# Designing a minibinder against tRNA pseudouridine synthase B

The target was bacterial tRNA pseudouridine synthase B.

Target sequence: MLRQHILKHVLSGLVIVDKPQGWTSHDVVAKMRRLAGTRKVGHAGTLDPMATGVLVIGINKATKLLTYIVGTSKTYDATIRLGQSTITDDAEGEIRRAVAALTGEILQVPSSVSAIKVDGERSYARARAGKDVQLAVRPVNILSFDVHRIQSTTDGLLDVEVTVSCSSGTYIRALARDLGTALGVGGHLTALRRTAVGPYGLDRTQTLESLQ

Starting binder sequence: QKNSPVIKYNPDDFLKAYRSAAELILEEGGDMPTDEENDEILEAFGLSDSPDVAKKMKAIVKELQQ

Predicted structure:
């Protein structure tokens, strides 16, 4: 009680962390190892450094639970920046129609960095031959894809604020790209926050500061 | 950390995740979860008072061990 930071006792349990921006998931695990005094710490689904939000940490015996949690659906809040502001007067209609086309069971190409390397030297040859590289395409289920707000940026682009609920292994970065492609303007993420992993939402999270 | 009640998770999504995890464990040569471990898993998902789900979990394990 008086010296929480010197408690080296072995604890078992799930800790639901609100990961700050800039930290890797490994950085959070390393911090949790020091705080809990054990190396038996893992997480249930990576968050990129740019992302914030729910990261489920298992300590000691609870690491066994992570296998079951990683396969659950996730929910994200995101801001998608569309590459041009020249979407017509019916921009909302066009965006909502494109979003609807990306909802449900879809096929997703992962990030362009990972998507082009199926077999190292042979992935490019397959694309040239007109054959789809099936290993680079993954089925995912976009359970919901809700548009909350569409705003012009000061640079004349559009920011689309969305909430996405999706199956495990979905790349929200790829959804942003694919939305931009469907609209013919390009698109990328400017903000990403995971708000739920399975049964665990933001209301269950603690900050790294509160855990010290 | 406090053991606050978890909002009951969707049983169908849970059972999909449970099957996928069990398949991976079996593929890697691990042991299927015990009844005690299954109780802990159910608690983590807010499904401790869901005997239908618990029955389906046992059915999945039995199926995978055939």
């Amino acid at each position: 009680m008086l010296r929480q930071h010197i408690l080296k006792h072995v604890l078992s349990g799930l800790v639901i962390v609100d990961k700050p921006q800039g930290w890797t998931s490994h950085d959070v695990v390393a911090k949790m190892r020091r705080l809990a005094g054990t190396r038996k710490v893992g997480h249930a689904g990576t968050l990129d450094p740019m992302a914030t939000g729910v990261l489920v940490i298992g300590i000691n015996k609870a690491t066994k639970l992570l296998t079951y949690i990683v396969g659950t659906s996730k929910t994200y809040d995101a801001t998608i920046r569309l590459g041009q502001s020249t979407i017509t007067d019916d921009a909302e209609g066009e965006i909502r129609r494109a979003v609807a086309a990306l909802t449900g069971e879809i096929l997703q190409v992962p990030s362009s960095v990972s998507a082009i390397k199926v077999d190292g030297e042979r992935s490019y040859a397959r694309a040239r031959a007109g054959k789809d590289v099936q290993l680079a395409v993954r089925p995912v289920n976009i359970l919901s894809f809700d548009v909350h707000r569409i705003q012009s940026t000061t640079d004349g682009l559009l920011d689309v604020e969305v909430t996405v609920s999706c199956s495990s292994g979905t790349y929200i970065r790829a959804l942003a790209r694919d939305l931009g492609t469907a609209l013919g303007v390009g698109g990328h993420l400017t903000a990403l926050r995971r708000t739920a992993v399975g049964p665990y939402g933001l209301d269950r999270t603690q900050t790294l500061e509160s855990l010290q | 950390q406090k053991n606050s009640p978890v909002i009951k998770y969707n049983p169908d999504d849970f059972l999909k995740a449970y099957r996928s995890a069990a398949e991976l464990i079996l593929e890697e040569g691990g042991d299927m979860p015990t009844d005690e471990e299954n109780d802990e898993i159910l608690e983590a998902f807010g499904l401790s008072d869901s005997p239908d789900v618990a029955k389906k979990m046992k059915a999945i394990v039995k199926e995978l061990q055939q």

All structures and effects described here were computed, not measured, and real binding may differ.

## The binder's loops

The first variant was P33Q, in the loop between binder helices 1 and 2, where proline only grazed target Y68. It was a far poorer predicted binder than the starting design, which stayed as the baseline. The model could not place the variant with confidence. So light a contact hardly explains this, but proline's rigid ring may have helped shape the loop.

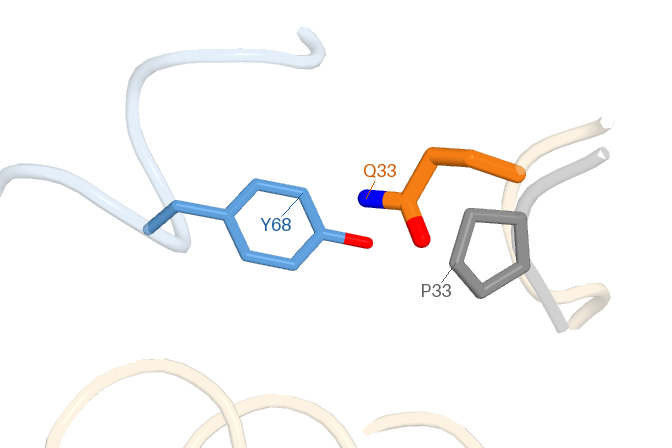
P33Q near target Y68, overlaid on the baseline pose, with the old side chain gray, the new one orange and target residues blue. Dashes in these pictures mark polar contacts in a single prediction; the text follows the consensus of the predictions, so the two can differ.

N3F changed a residue in the binder's N-terminal loop that had no consistent contact with the target. The mutation was predicted to strengthen binding and joined the baseline. F3 rested against target L2, probably giving the loop a hydrophobic foothold that polar asparagine could not.

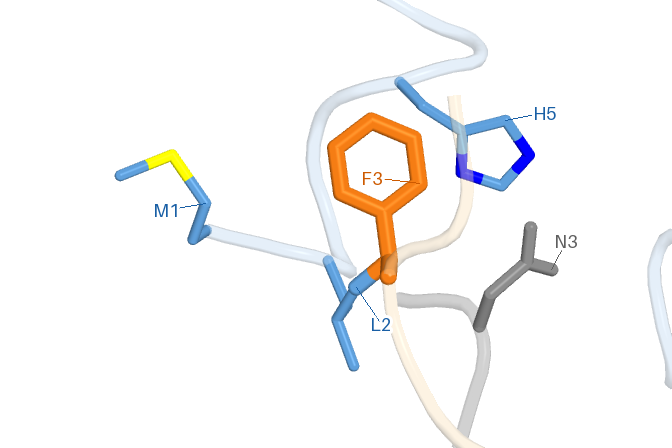
N3F with target M1, L2 and H5.

Next door, S4P replaced a serine that just brushed target R204. This variant was superior by the score and became the baseline. P4 nestled against target L14, I16, Y200 and R204. Binder K2 gained a backbone-to-backbone hydrogen bond with target L14, and F3 reached target L65, while binder Y9 lost its hydrogen bond to the backbone of target S73. Proline likely both covered nonpolar surface and stiffened the loop in a useful shape.

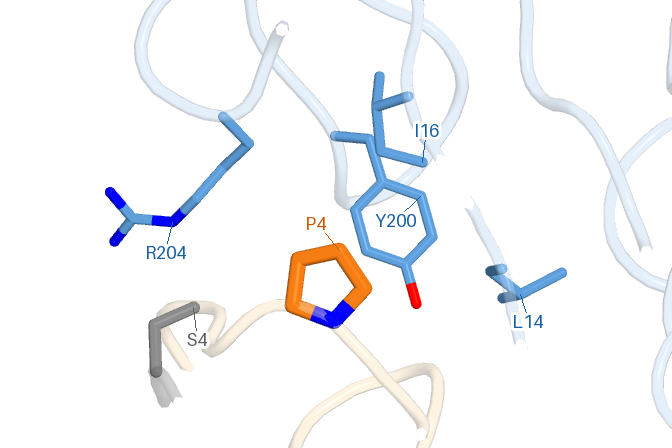
S4P with target L14, I16, Y200 and R204, the old binder overlaid on the new pose.

## The helices around target L65 and Y68

In binder helix 2, A44I replaced an alanine whose backbone hydrogen-bonded to target Y200. The result was a better predicted binder, and the mutation was carried forward. I44 lay against target L14, L65, I69 and Y200, apparently filling a hydrophobic pocket too deep for alanine. Elsewhere, binder I25 gained contact with target T67 and Y68, and P33 with Y68. Binder Y9 left target T72, and D13 lost its hydrogen bonds to target S73, so those bonds seemed dispensable.

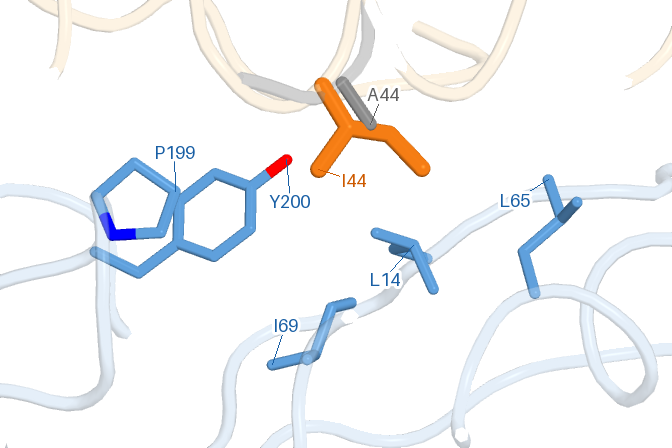
A44I with target L14, L65, I69, P199 and Y200.

Y18L, in helix 1, swapped out a tyrosine that leaned on target Y68. Predicted binding weakened sharply, and the baseline kept Y18. Leucine still touched Y68, so contact alone was not enough. A broad, flat ring may suit that aromatic neighbor better than a branched chain.

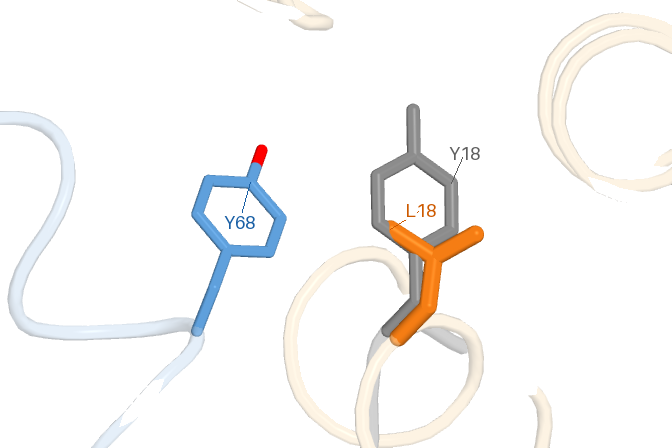
Y18L with target Y68.

Farther along that helix, I25M altered a residue touching target T67 and Y68. The score was essentially unchanged, and I25 stayed. Methionine kept T67 but lost Y68, suggesting that this position's contact with Y68 mattered little.

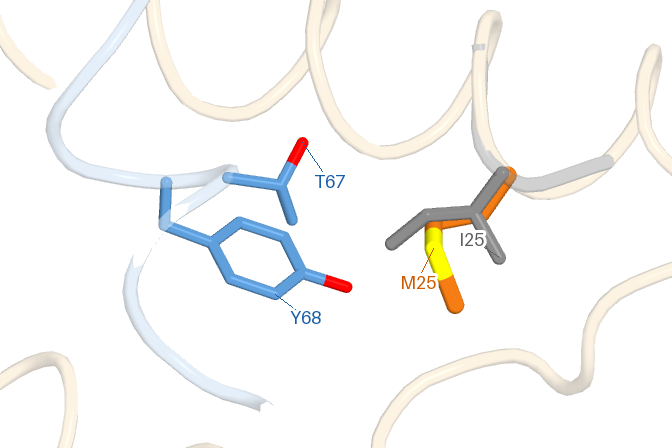
I25M with target T67 and Y68.

Binder I41, in helix 2, sat against target L65 and Y68. The variant I41W was far inferior by the score and was dropped. No reliable binding arrangement emerged, plausibly because the large, rigid indole could not fit where isoleucine did.

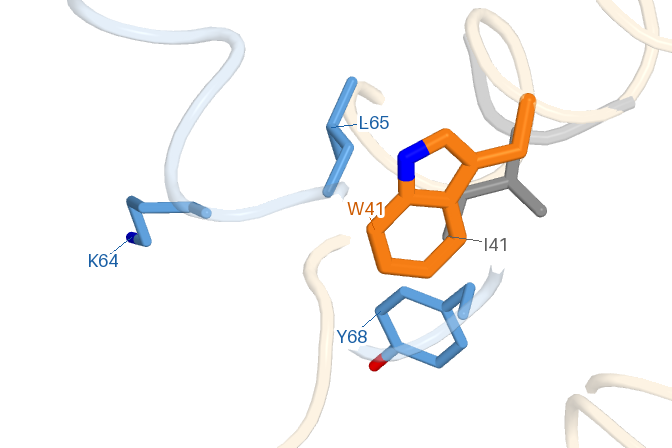
I41W with target K64, L65 and Y68, overlaid on the baseline pose.

I41H put a smaller, more polar ring at the same spot beside target L65 and Y68. It too was predicted to weaken binding greatly, so I41 remained. Again the binder's placement was uncertain. Together, these variants suggested that the site preferred a compact aliphatic side chain to a ring.

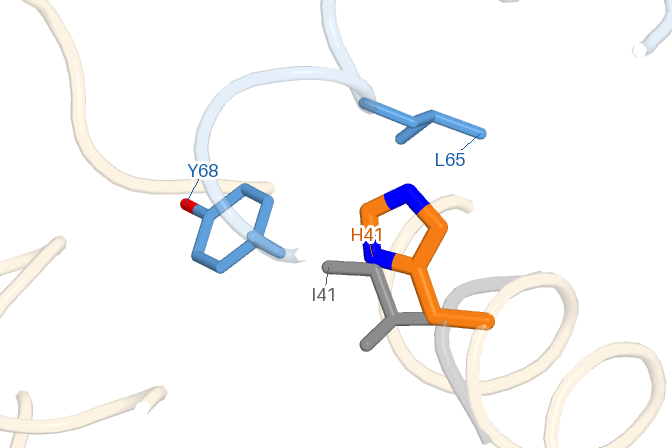
I41H with target L65 and Y68, overlaid on the baseline pose.

## Around target T72 and P199

A17I enlarged a helix 1 residue that touched target T72. This made a much poorer predicted binder, and alanine was retained. I17 contacted both G71 and T72 of the target, while binder E37 lost contact with target L65. The helix probably ran too close to the target here to take extra bulk without disturbing the fit.

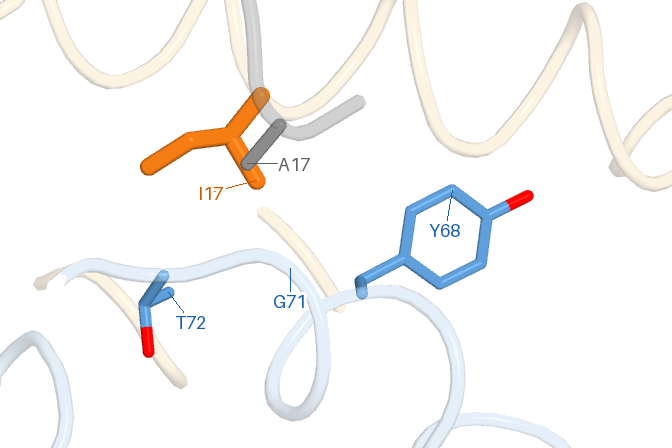
A17I with target Y68, G71 and T72.

Y9F removed the hydroxyl from a binder loop tyrosine lying against target G198 and P199. By the score it was far inferior, leaving the baseline unchanged. The model found no convincing way to seat it. The hydroxyl had a possible partner in target S73, to which Y9 hydrogen-bonded in the starting design, but the baseline's contacts did not explain so large a drop.

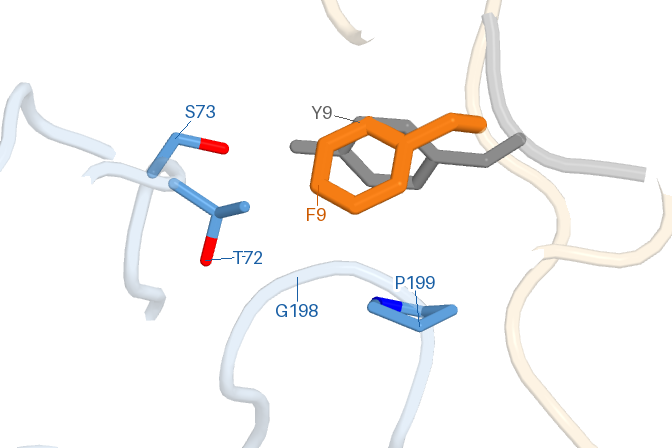
Y9F with target T72, S73, G198 and P199, overlaid on the baseline pose.

## The pocket at target L14, L65, I69 and Y200

I44K introduced a positive charge where binder I44 met target L14, L65, I69 and Y200. Binding was predicted to weaken greatly, and the mutation was discarded. The binder adopted a different pose, with K44 making no lasting target contact. Burying a charge among those nonpolar side chains was probably too costly.

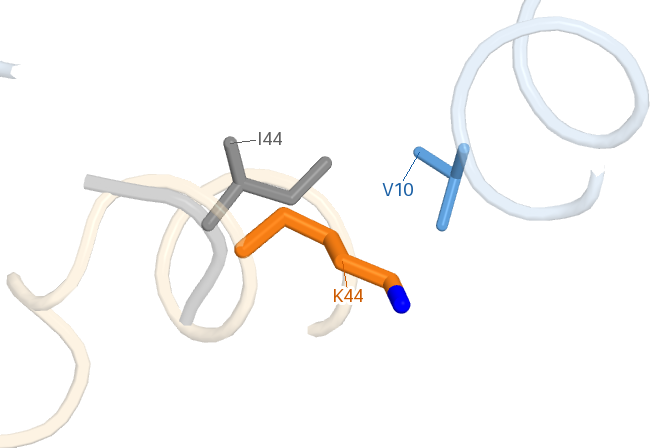
I44K with target V10, the old binder overlaid on the new pose.

I44L offered the same pocket an isomer of isoleucine. It was a far poorer predicted binder, so I44 stayed. Leucine touched the same target residues and made a backbone hydrogen bond to Y200, and binder A17 gained contact with target G71. However, binder P4 lost target L14, and binder E37 and E40 lost target L65. Leucine branches farther from the backbone, which may have nudged the surrounding interface out of place, though the contacts only partly accounted for the size of the effect.

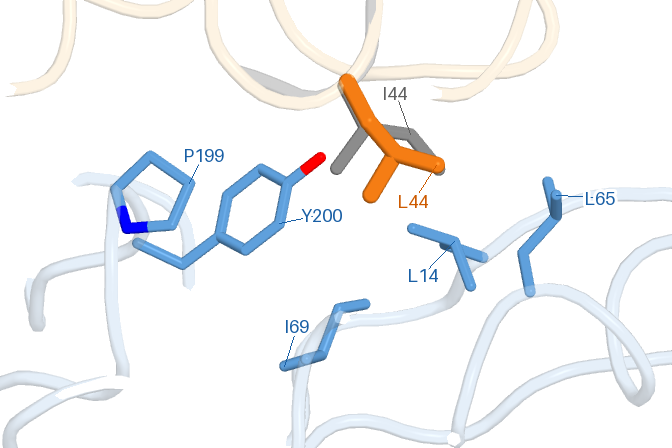
I44L with target L14, L65, I69, P199 and Y200.

I44R replaced the same pocket-filling isoleucine with arginine. The variant proved far inferior by the score and was set aside. Its position on the target was unresolved. Like lysine, arginine is long and charged, a likely mismatch for a pocket that seemed selective even among hydrophobic shapes.

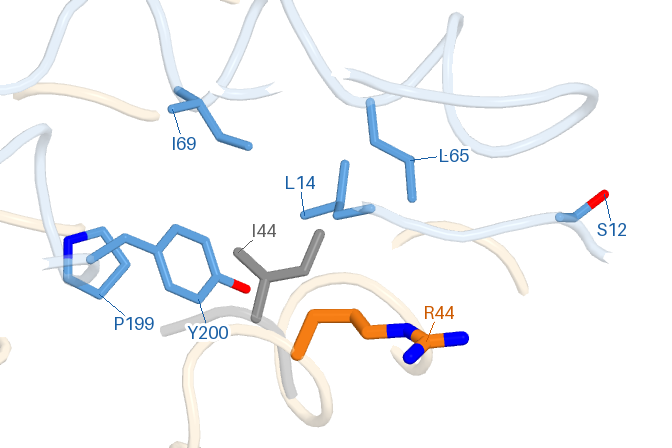
I44R with target S12, L14, L65, I69, P199 and Y200, overlaid on the baseline pose.

## Helix 1 against target T67 and Y68

Y18F took the hydroxyl off the binder tyrosine beside target Y68. Predicted binding held about steady, and the baseline kept tyrosine. F18 maintained the Y68 contact. Read alongside Y18L, this pointed to the aromatic ring as the important feature.

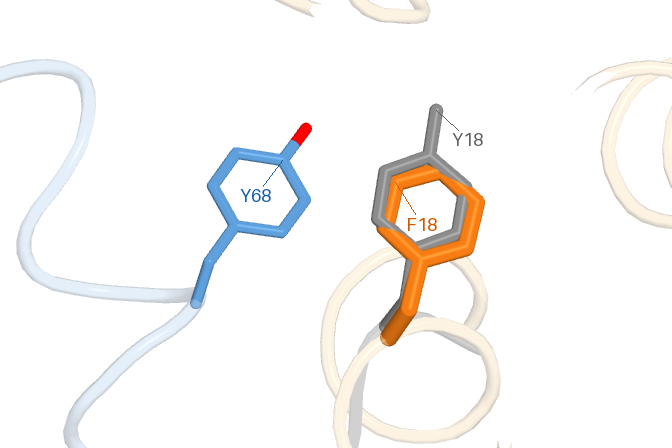
Y18F with target Y68.

L24Q made a polar residue of a binder leucine that only skimmed target T67. The score hardly moved, and the mutation was not adopted. Q24 had no persistent target contact, while binder Y9 picked up target T72 and A17 picked up target G71. Position 24 was probably too peripheral for its chemistry to matter much.

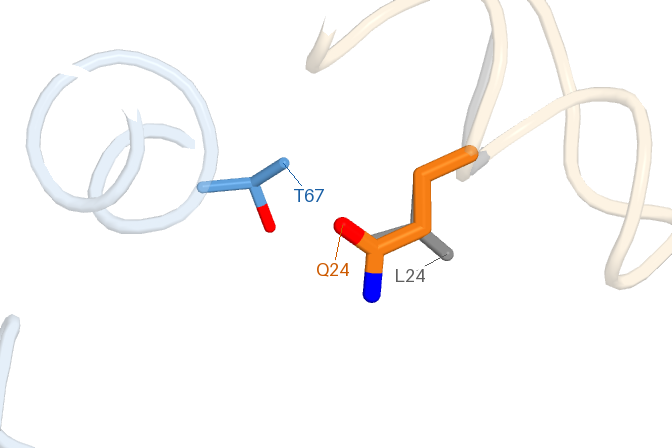
L24Q with target T67.

## The N-terminal loop against target L14

F3W enlarged the binder ring that by now rested on target L14 and L65. The mutation was predicted to weaken binding substantially, and F3 was kept. W3 touched target G13, L14, A62 and L65, but the pose shifted. Although binder I7 gained target R204, K2 lost its backbone hydrogen bond with target L14, V6 lost target P199, and E37 lost target L65. The bigger ring apparently gained its contacts by displacing its neighbors.

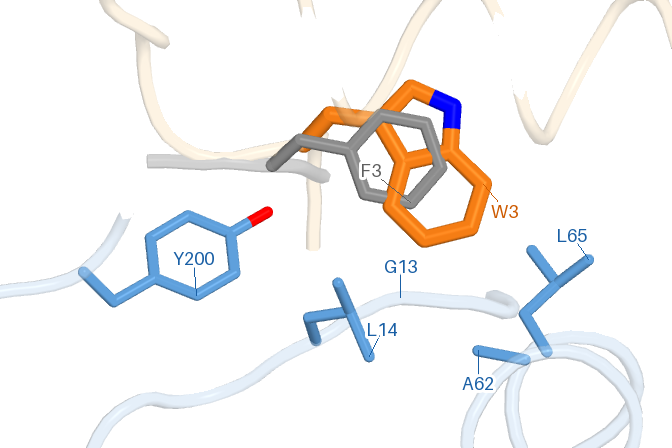
F3W with target G13, L14, A62, L65 and Y200.

## The complete interface

The best design combined N3F, S4P and A44I. It was a far better predicted binder than the starting design, with a confidently modelled interface.

Final binder sequence: QKFPPVIKYNPDDFLKAYRSAAELILEEGGDMPTDEENDEILEIFGLSDSPDVAKKMKAIVKELQQ

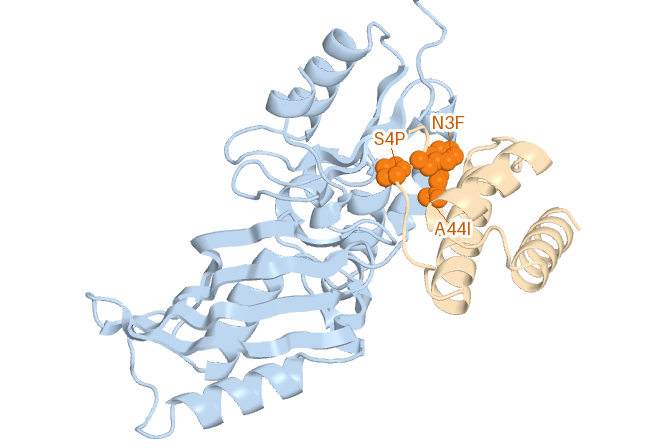
The final complex, with the target pale blue, the binder pale orange and side chains that differ from the start as orange spheres.

The predictions favored well-fitted hydrophobic coverage of target L14, L65, Y68, I69, P199 and Y200. In the binder's N-terminal loop, that meant phenylalanine at 3 and proline at 4, with the K2 backbone paired to target L14. Helix 2 did best with isoleucine at 41 and 44. F45, against target I69, T72 and P199, and the E37 salt bridge to target K64 also featured in the interface, though neither was mutated.

Elsewhere on the binder, the predictions favored an aromatic ring at 18 for target Y68, small alanine at 17 against target T72, tyrosine at 9 and proline at 33. Positions 24 and 25 tolerated the mutations tried. The changes to avoid were charge or leucine at 44, rings at 41, extra bulk at 3 or 17, and loss of the Y18 ring, the Y9 hydroxyl or P33.